Student: The target is a DUF982 domain-containing protein from Chelativorans, and the binder is an antibody Fv, numbered sequentially along each chain.

Target: MKEKRWSEKVSVQGEGDIIFDIVSVRQAAEFLILHWPEAHSGSWKHVHAQTACLDVLEGKRDAEDARRAFLEAAEEAGILSS

Starting design: VH: QVQLQESGPGLVKPSETLSLTCTVSGGSEKSSSVDWGWIRQPPGKGLEWIGSIYTRGNTNYNPSLKSRVTISVDTSKNQFSLKMNSMTAADTAVYYCARRQVEIRLKGGTTTFQLKEYWGQGTLVTVSS VL: QSALTQPPSVSGAPGQRVAISCTGSSANLGAGGSVHWYQQLPRTAPKLLIYGSSSRRSGVPDRFSGSQSGTSASLVITGLQPEDEADYFCQSADDILEAKVFGTGTKVTVL

Predicted complex (target, then binder):
């Protein structure tokens, strides 16, 4: 019931060009709900990533599934920092 | 307590456009992801999702209806609306609005997530000459 | 269009156990789409009972439980009571359609 860390960080750009290193499903869920860019808020991939994160936090799904969903949503939103 | 109420005409002629409004009272969107949806149910039958809109965000539509549906939101009035073109008898149904919300709460230094969902009472729309 | 199939009806006497299946596909339940369960009392709007496969909404009695495995999910009602007589619908996301899909619905009758 903790952080549900995943294997490899995902770096995303937030407001003000600040880079966030997301290392856990909890951090991903917070970013998806509080900090997602409006232009892509509510896209199918954004909603899917939120659901995947919540399922993991409730012990129903593997953390790497949520990481994959988060990466896909972040790529769509153009916020991956590479 | 969040309350949702559908309003609009109960009778629509074939080929015309249905226009419905959902008015929301109460509640807060702070620290939340909020999804506003329209769902319909033909009399005696099952539920069909029409589409959903995020506050200040994207809209998702049922592919079978997408070509004739528009959902919009007016946050200043706490209202969101459905327009559906080219109505036929097959579109006769009870139309519901709904709000789904995932809220972040901090309790004892731990972040938790709470899902809340609210539905209107529904409004019957009959498509008839 | 019903991507999720449920039995049309189930029945039980007060105190008994009933189970409602929800069968989907690789596009929805099989792709990690969590199932939600709704109760619809006669002439009322649906109410969310179970979200995320097995999580009860606040205020829902613990005699309602949900589970999900593979492309199938189940809602179980134990200690069946007269007020449980209603229609029950499952709902999930479908990644191919990019849509929310509801099950065909199950009428629970309390004998």
């Amino acid at each position: 019931m903790k952080e549900k860390r995943w294997s490899e960080k995902v770096s995303v750009q937030g407001e003000g060009d600040i880079i966030f290193d997301i290392v856990s499903v909890r951090q991903a869920a917070e970013f998806l709900i509080l900090h997602w860019p409006e232009a892509h808020s509510g896209s199918w991939k954004h909603v899917h990533a939120q659901t995947a994160c919540l399922d993991v936090l409730e012990g129903k799904r593997d953390a790497e599934d949520a990481r994959r969903a988060f990466l896909e949503a972040a790529e769509e939103a153009g916020i991956l920092s590479s | 307590q969040v309350q949702l109420q559908e309003s609009g005409p109960g009778l629509v002629k074939p080929s015309e456009t249905l226009s419905l409004t959902c008015t929301v009272s109460g509640g807060s969107e702070k620290s939340s992801s909020v999804d506003w949806g329209w769902i319909r149910q033909p009399p005696g039958k099952g539920l069909e999702w029409i589409g959903s809109i995020y506050t200040r965000g994207n809209t998702n539509y049922n592919p079978s209806l997408k070509s004739r549906v528009t959902i919009s939101v007016d946050t200043s009035k706490n209202q969101f609306s459905l327009k559906m073109n080219s109505m036929t008898a097959a579109d006769t149904a009870v139309y519901y609005c709904a709000r789904r919300q995932v809220e972040i709460r901090l309790k004892g230094g731990t972040t938790t997530f709470q899902l809340k969902e609210y539905w209107g009472q529904g409004t019957l729309v009959t498509v008839s000459s | 269009q019903s991507a999720l199939t449920q039995p049309p009806s189930v029945s039980g006497a007060p105190g008994q156990r009933v189970a409602i299946s929800c069968t989907g596909s690789s596009a929805n339940l099989g792709a990690g789409g969590s199932v939600h369960w709704y109760q619809q009392l006669p002439r009322t709007a649906p109410k969310l009972l179970i979200y995320g496969s097995s999580s009860r909404r606040s205020g829902v009695p613990d005699r309602f439980s949900g589970s999900q495995s593979g492309t199938s999910a189940s809602l179980v009602i134990t200690g069946l009571q007269p007020e449980d007589e209603a229609d029950y619908f499952c709902q999930s996301a479908d990644d191919i359609l990019e849509a929310k899909v509801f099950g065909t619905g199950t009428k629970v009758t309390v004998l």

How does the antibody sit?

Tutor: Heavy-chain CDR-H3 covers a helical patch around the target's Ile33 and Leu54, while CDR-H2 follows the target loop from Glu38 to Gly42. Light-chain CDR-L3 meets target Trp44, and other light-chain residues reach target Asp55, Glu58, Lys60 and Arg61. These structures and all effects on binding are computed predictions, not measurements.

Student: The first trial is heavy-chain Asp35→Asn, at a CDR-H1 residue with no consistent target contact. What happens?

Tutor: It is predicted to bind worse. The asparagine only grazes target Val47, and losses nearby include the salt bridge from heavy-chain Arg56 to target Glu38. The effect may be indirect and depend on the neighbouring residues.

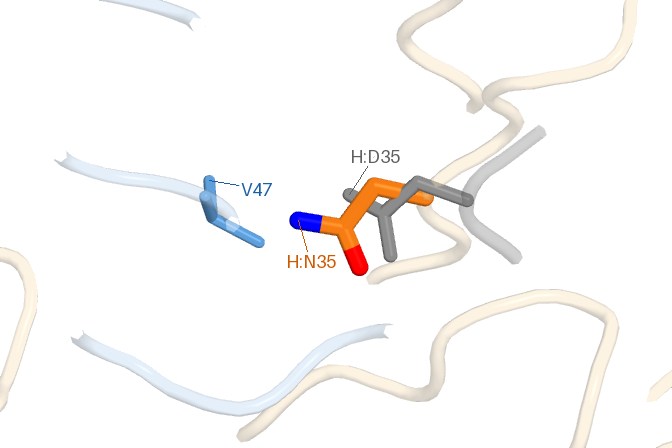
Heavy-chain Asp35→Asn beside target Val47, with the old side chain gray, the new one orange and target residues blue. The close-ups each come from a single predicted structure, whose polar contacts are dashed; the text goes by what most predictions agree on, which may be fewer bonds.

Student: In CDR-H3, heavy-chain Thr111 hydrogen-bonds to target Glu30 and, through its backbone, to target Arg26. What about Thr111→Leu?

Tutor: Predicted affinity falls sharply. No reliable pose emerges, so there are no new contacts to interpret. Possibly a larger side chain without a hydroxyl suits this charged spot poorly.

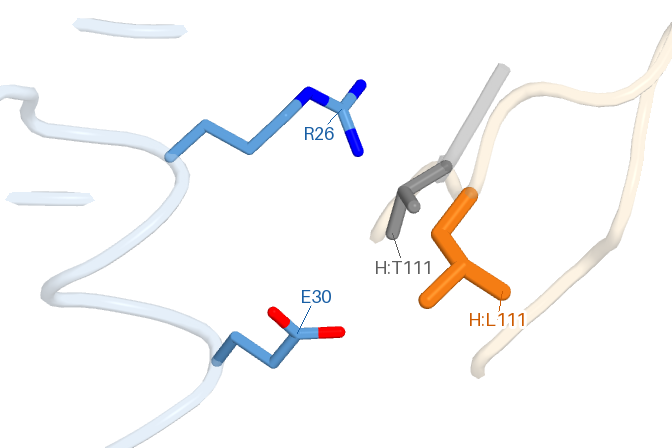
Heavy-chain Thr111→Leu with target Arg26 and Glu30.

Student: Light-chain Lys100, in CDR-L3, just brushes target Trp44. How does Lys100→Tyr fare?

Tutor: Predicted binding is essentially unchanged, so the starting sequence remains the working design. The tyrosine rests against that tryptophan, but this alone seems to add little.

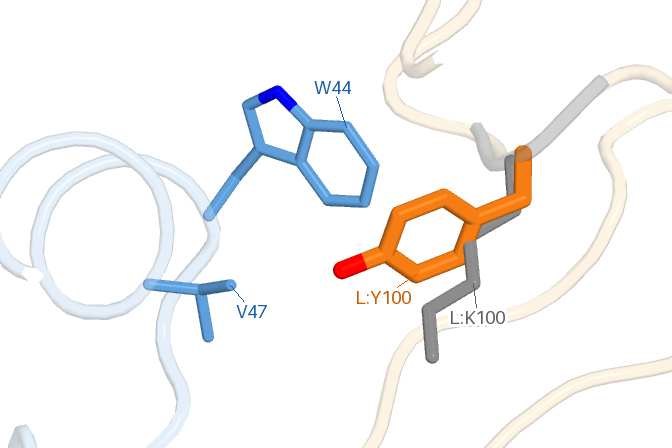
Light-chain Lys100→Tyr with target Trp44 and Val47.

Student: In the same loop, light-chain Ala93 lies against target Trp44. What does Ala93→Leu do?

Tutor: It is predicted to destabilize the complex. Leucine keeps that contact and reaches target Thr51, but light-chain Ser55 loses its hydrogen bond to target Lys60. The extra bulk may nudge the light chain out of place.

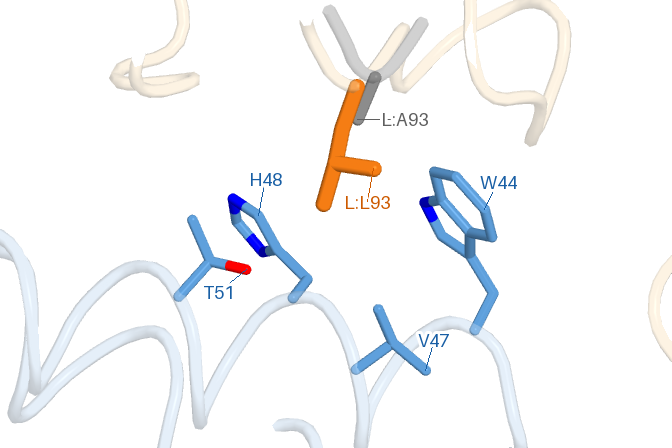
Light-chain Ala93→Leu with target Trp44, Val47, His48 and Thr51.

Student: That light-chain Ser55, in CDR-L2, hydrogen-bonds to target Glu58 and Lys60. And Ser55→Glu?

Tutor: The mutation comes out behind in the prediction. Glutamate forms a salt bridge with target Lys60 but also sits close to target Glu58, and repulsion between the acids probably outweighs the gain.

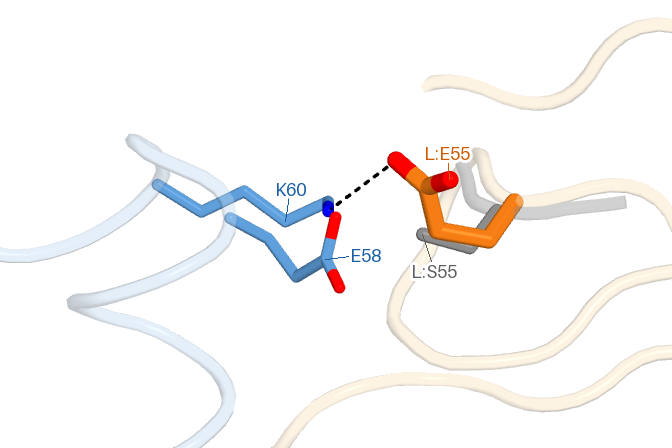
Light-chain Ser55→Glu with target Glu58 and Lys60.

Student: Heavy-chain Ser31, in CDR-H1, scarcely reaches target Ile33 and Leu34. What comes of Ser31→Arg?

Tutor: Predicted affinity rises, and this becomes the working design. Arginine lies against target Leu34, so its length probably supplies packing that serine cannot.

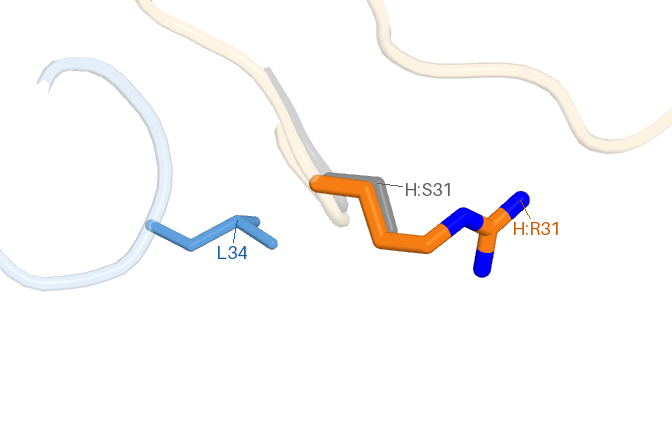
Heavy-chain Ser31→Arg with target Leu34.

Student: Next is heavy-chain Ile104→Phe / light-chain Glu98→Leu. The CDR-H3 isoleucine contacts target Glu30, Ile33 and Leu34, and the CDR-L3 glutamate contacts target Trp44. What is the result?

Tutor: The pair is predicted to diminish binding. Leucine still meets the tryptophan, but phenylalanine misses target Ile33, and heavy-chain Thr111 loses contacts with target Arg26 and Glu30. The ring may fit poorly, though neither mutation is tested alone.

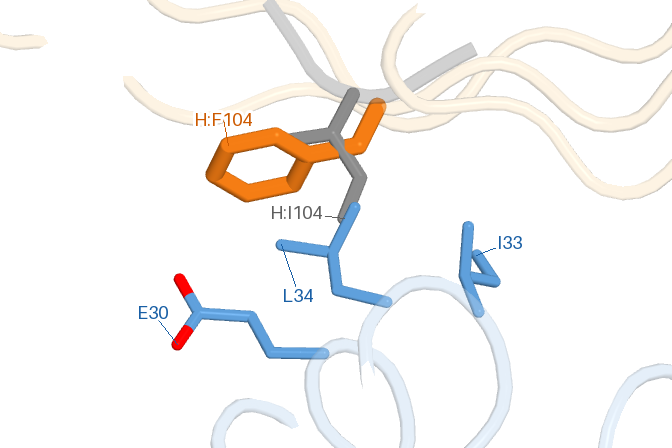
Heavy-chain Ile104→Phe with target Glu30, Ile33 and Leu34.

Student: What about light-chain Asp95→Asn / Lys100→Tyr, in CDR-L3? The aspartate hydrogen-bonds to target Trp44, which the lysine only skims.

Tutor: This is predicted to bind better, and both mutations join the working design. Asparagine hydrogen-bonds to target Trp44 and His48, while tyrosine packs against the tryptophan. Tyrosine alone made little difference earlier, which suggests the gain comes from the asparagine or from the two together.

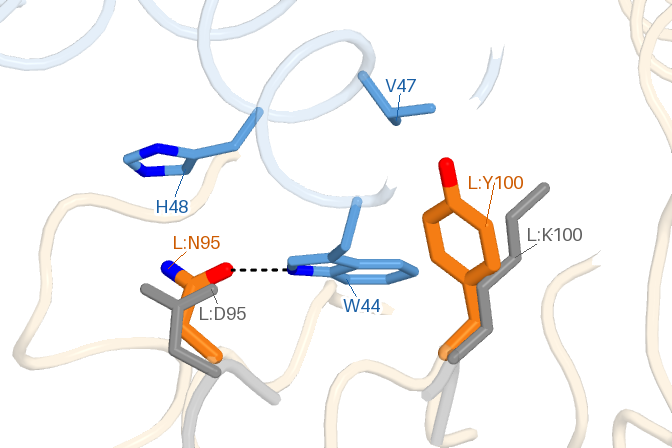
Light-chain Asp95→Asn / Lys100→Tyr with target Trp44, Val47 and His48.

Student: Now take heavy-chain Val102→Phe / Glu103→Gly, in CDR-H3, with light-chain Ala93→Leu. The valine touches target Ile33 and Leu54, the glutamate has no lasting contact, and the alanine touches target Trp44.

Tutor: That combination comes out far behind in the prediction. Phenylalanine meets target Gln50 and Leu54, glycine finds no stable partner, and leucine meets target Trp44, His48 and Thr51. Heavy-chain Phe113 also leaves target Leu54. Crowding or a loop loosened by glycine could contribute, but this trial cannot separate them.

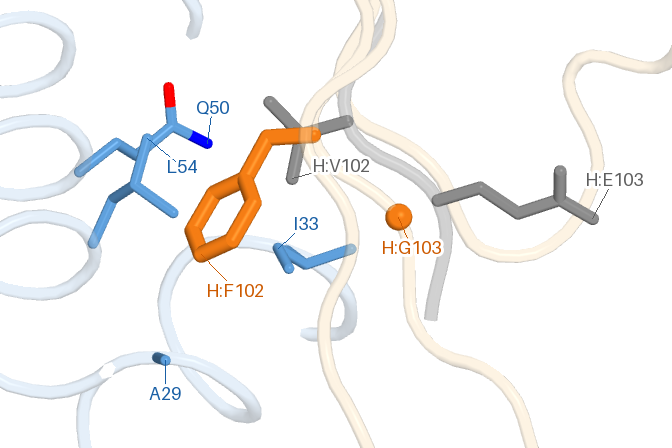
Heavy-chain Val102→Phe / Glu103→Gly with target Ala29, Ile33, Gln50 and Leu54.

Student: Heavy-chain Lys30→Glu reverses a charge in CDR-H1, where the lysine has no regular target contact. Does it matter?

Tutor: Predicted affinity holds about level, and lysine stays. Glutamate does not engage the target either, which likely explains it.

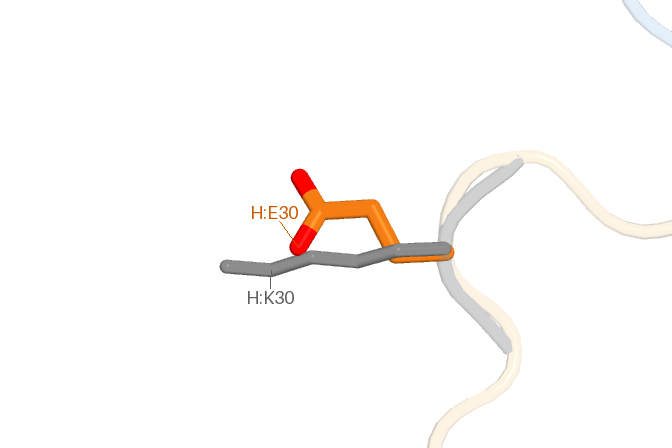
Heavy-chain Lys30→Glu, with no target residue near enough to draw.

Student: And heavy-chain Val102→Phe / light-chain Ala93→Leu, without the glycine? Again, valine starts on target Ile33 and Leu54, and alanine on target Trp44.

Tutor: It is predicted to bind worse than the working design. Phenylalanine adds target Gln50 and Thr51, and leucine adds target His48. However, heavy-chain Asn58 loses hydrogen bonds to the target backbone at Ala39 and Ser41, and heavy-chain Thr111 loses its bond to target Glu30. The added packing seems to come at the expense of polar contacts.

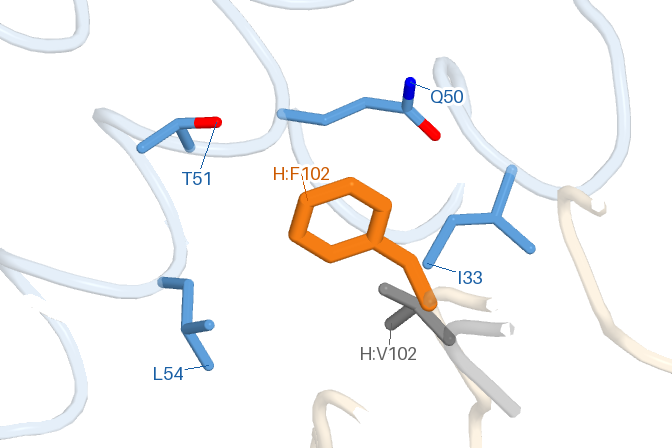
Heavy-chain Val102→Phe with target Ile33, Gln50, Thr51 and Leu54.

Student: How about heavy-chain Arg56→Ser / light-chain Ser34→Thr? The CDR-H2 arginine forms a salt bridge with target Glu38, and the CDR-L1 serine now lightly touches target Thr51 and Asp55.

Tutor: The prediction hardly moves, so neither is kept. The new serine hydrogen-bonds to the backbone of target Ser41, and threonine bonds to target Asp55. Those gains may offset the lost salt bridge.

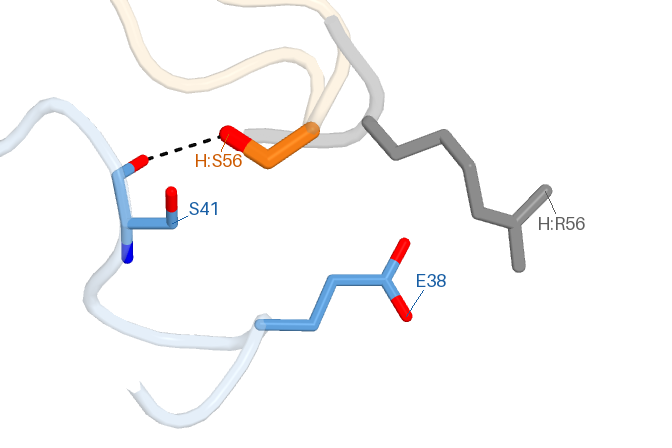
Heavy-chain Arg56→Ser with target Glu38 and Ser41.

Student: Then comes heavy-chain Asp35→Asn / Tyr54→His / Arg56→Ser. The aspartate has no firm contact, and the arginine pairs with target Glu38. The CDR-H2 tyrosine lies on target Ser41, Gly42 and Val47 and hydrogen-bonds to target Gln50.

Tutor: Together they are predicted to boost binding, and all three enter the working design. Histidine keeps target Ser41 and Gly42, serine bonds to the backbone of target Ser41, and asparagine grazes target Val47. Light-chain Tyr51 also gains a hydrogen bond to target Glu58. Smaller side chains may let CDR-H2 settle against the target loop, but no single mutation can take the credit. Asp35→Asn was unfavorable alone, so it may be helped or simply outweighed here.

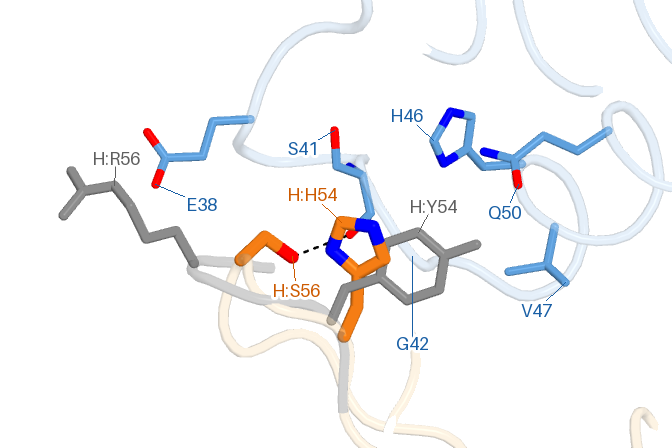
Heavy-chain Tyr54→His / Arg56→Ser with target residues including Glu38, Ser41, Gly42 and Gln50.

Student: What does heavy-chain Val102→Phe do by itself, replacing the valine on target Ile33 and Leu54?

Tutor: It is predicted to stabilize the complex and is carried forward. The ring covers target Gln50, Thr51 and Leu54, heavy-chain Phe113 gains target Gln50 and Cys53, and heavy-chain Leu115 reaches target Leu54. Fuller packing apparently outweighs the loss of light-chain hydrogen bonds to target His48 and Lys60. Both earlier trials with this ring included light-chain Ala93→Leu, which may have masked its benefit, although the working design has also changed since.

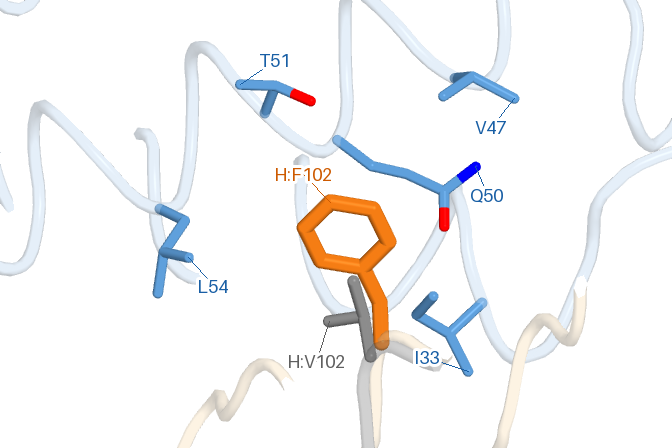
Heavy-chain Val102→Phe with target Ile33, Val47, Gln50, Thr51 and Leu54.

Student: Heavy-chain Ser56 now bonds to the backbone of target Ser41. What follows from Ser56→His?

Tutor: The two are roughly tied in the prediction, so serine remains. Histidine leans on target Glu38 instead, apparently an even trade.

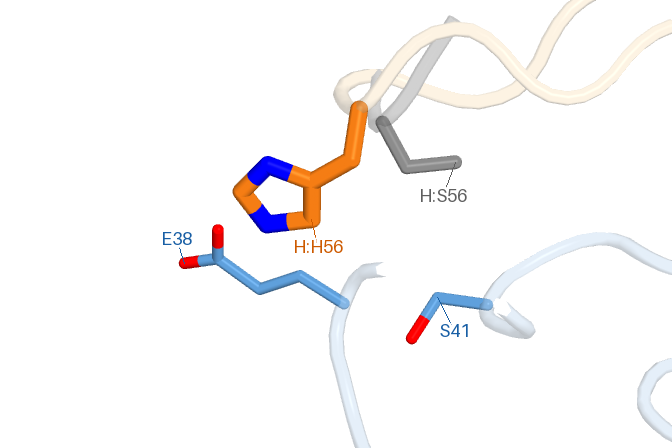
Heavy-chain Ser56→His with target Glu38 and Ser41.

Student: And light-chain Ser34→Thr alone, where serine currently hydrogen-bonds to target Asp55?

Tutor: Predicted affinity is much the same, and the mutation is not kept. Threonine preserves the bond and adds packing on that aspartate, suggesting either small hydroxyl side chain serves.

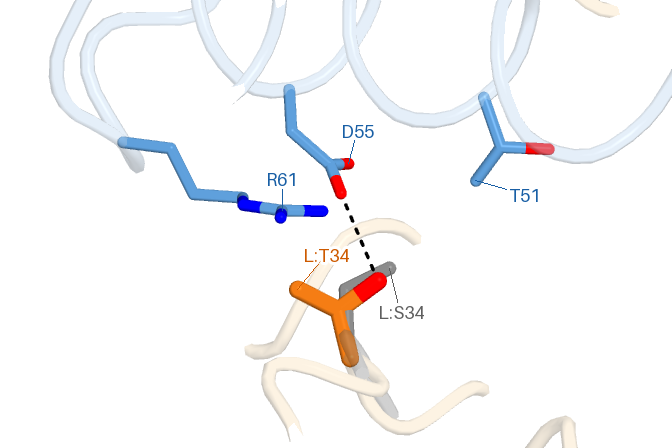
Light-chain Ser34→Thr with target Thr51, Asp55 and Arg61.

Student: Which design is best overall?

Tutor: The one with heavy-chain Ser31→Arg / Asp35→Asn / Tyr54→His / Arg56→Ser / Val102→Phe and light-chain Asp95→Asn / Lys100→Tyr. It is predicted to bind far better than the start, with a confidently modelled interface.

Final design: VH: QVQLQESGPGLVKPSETLSLTCTVSGGSEKRSSVNWGWIRQPPGKGLEWIGSIHTSGNTNYNPSLKSRVTISVDTSKNQFSLKMNSMTAADTAVYYCARRQFEIRLKGGTTTFQLKEYWGQGTLVTVSS VL: QSALTQPPSVSGAPGQRVAISCTGSSANLGAGGSVHWYQQLPRTAPKLLIYGSSSRRSGVPDRFSGSQSGTSASLVITGLQPEDEADYFCQSADNILEAYVFGTGTKVTVL

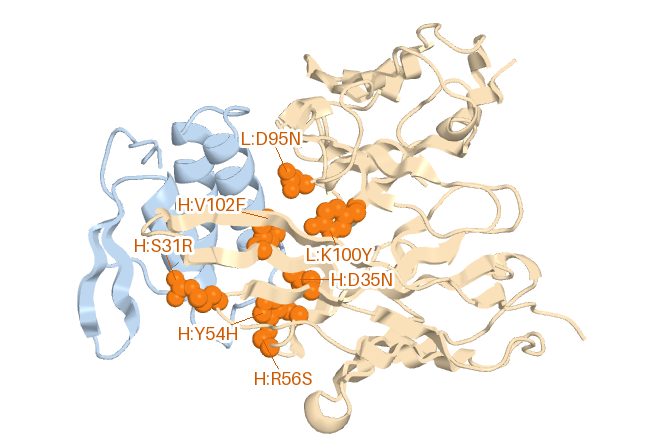
The whole final complex, with the target pale blue, the binder pale orange and side chains that differ from the start as orange spheres.

Student: So what does this target want from a binder?

Tutor: The predictions favor hydrophobic cover over the target helices around Ile33, Leu34 and Leu54. That comes from heavy-chain Phe102, Ile104, Phe113 and Leu115, with the long Arg31 alongside. Along the target loop at Ala39 to Gly42, they favor compact polar residues: heavy-chain His54 packs there, while Ser56, Asn58 and Asn60 bond to the target backbone.

Around target Trp44, the favored light-chain arrangement is a small Ala93, a neutral hydrogen-bonding Asn95 and an aromatic Tyr100. Hydroxyl-bearing light-chain Ser34, Tyr51 and Ser55 suit target Asp55 and Glu58.

The predictions disfavor an acid beside target Glu58, leucine at light-chain position 93 and especially leucine in place of heavy-chain Thr111. Phenylalanine at heavy-chain position 104 and glycine at 103 are suspect, though seen only in combinations. Added bulk is favored where it fills out the packing against the helices while leaving the hydrogen bonds to the target's Ala39 to Gly42 loop in place.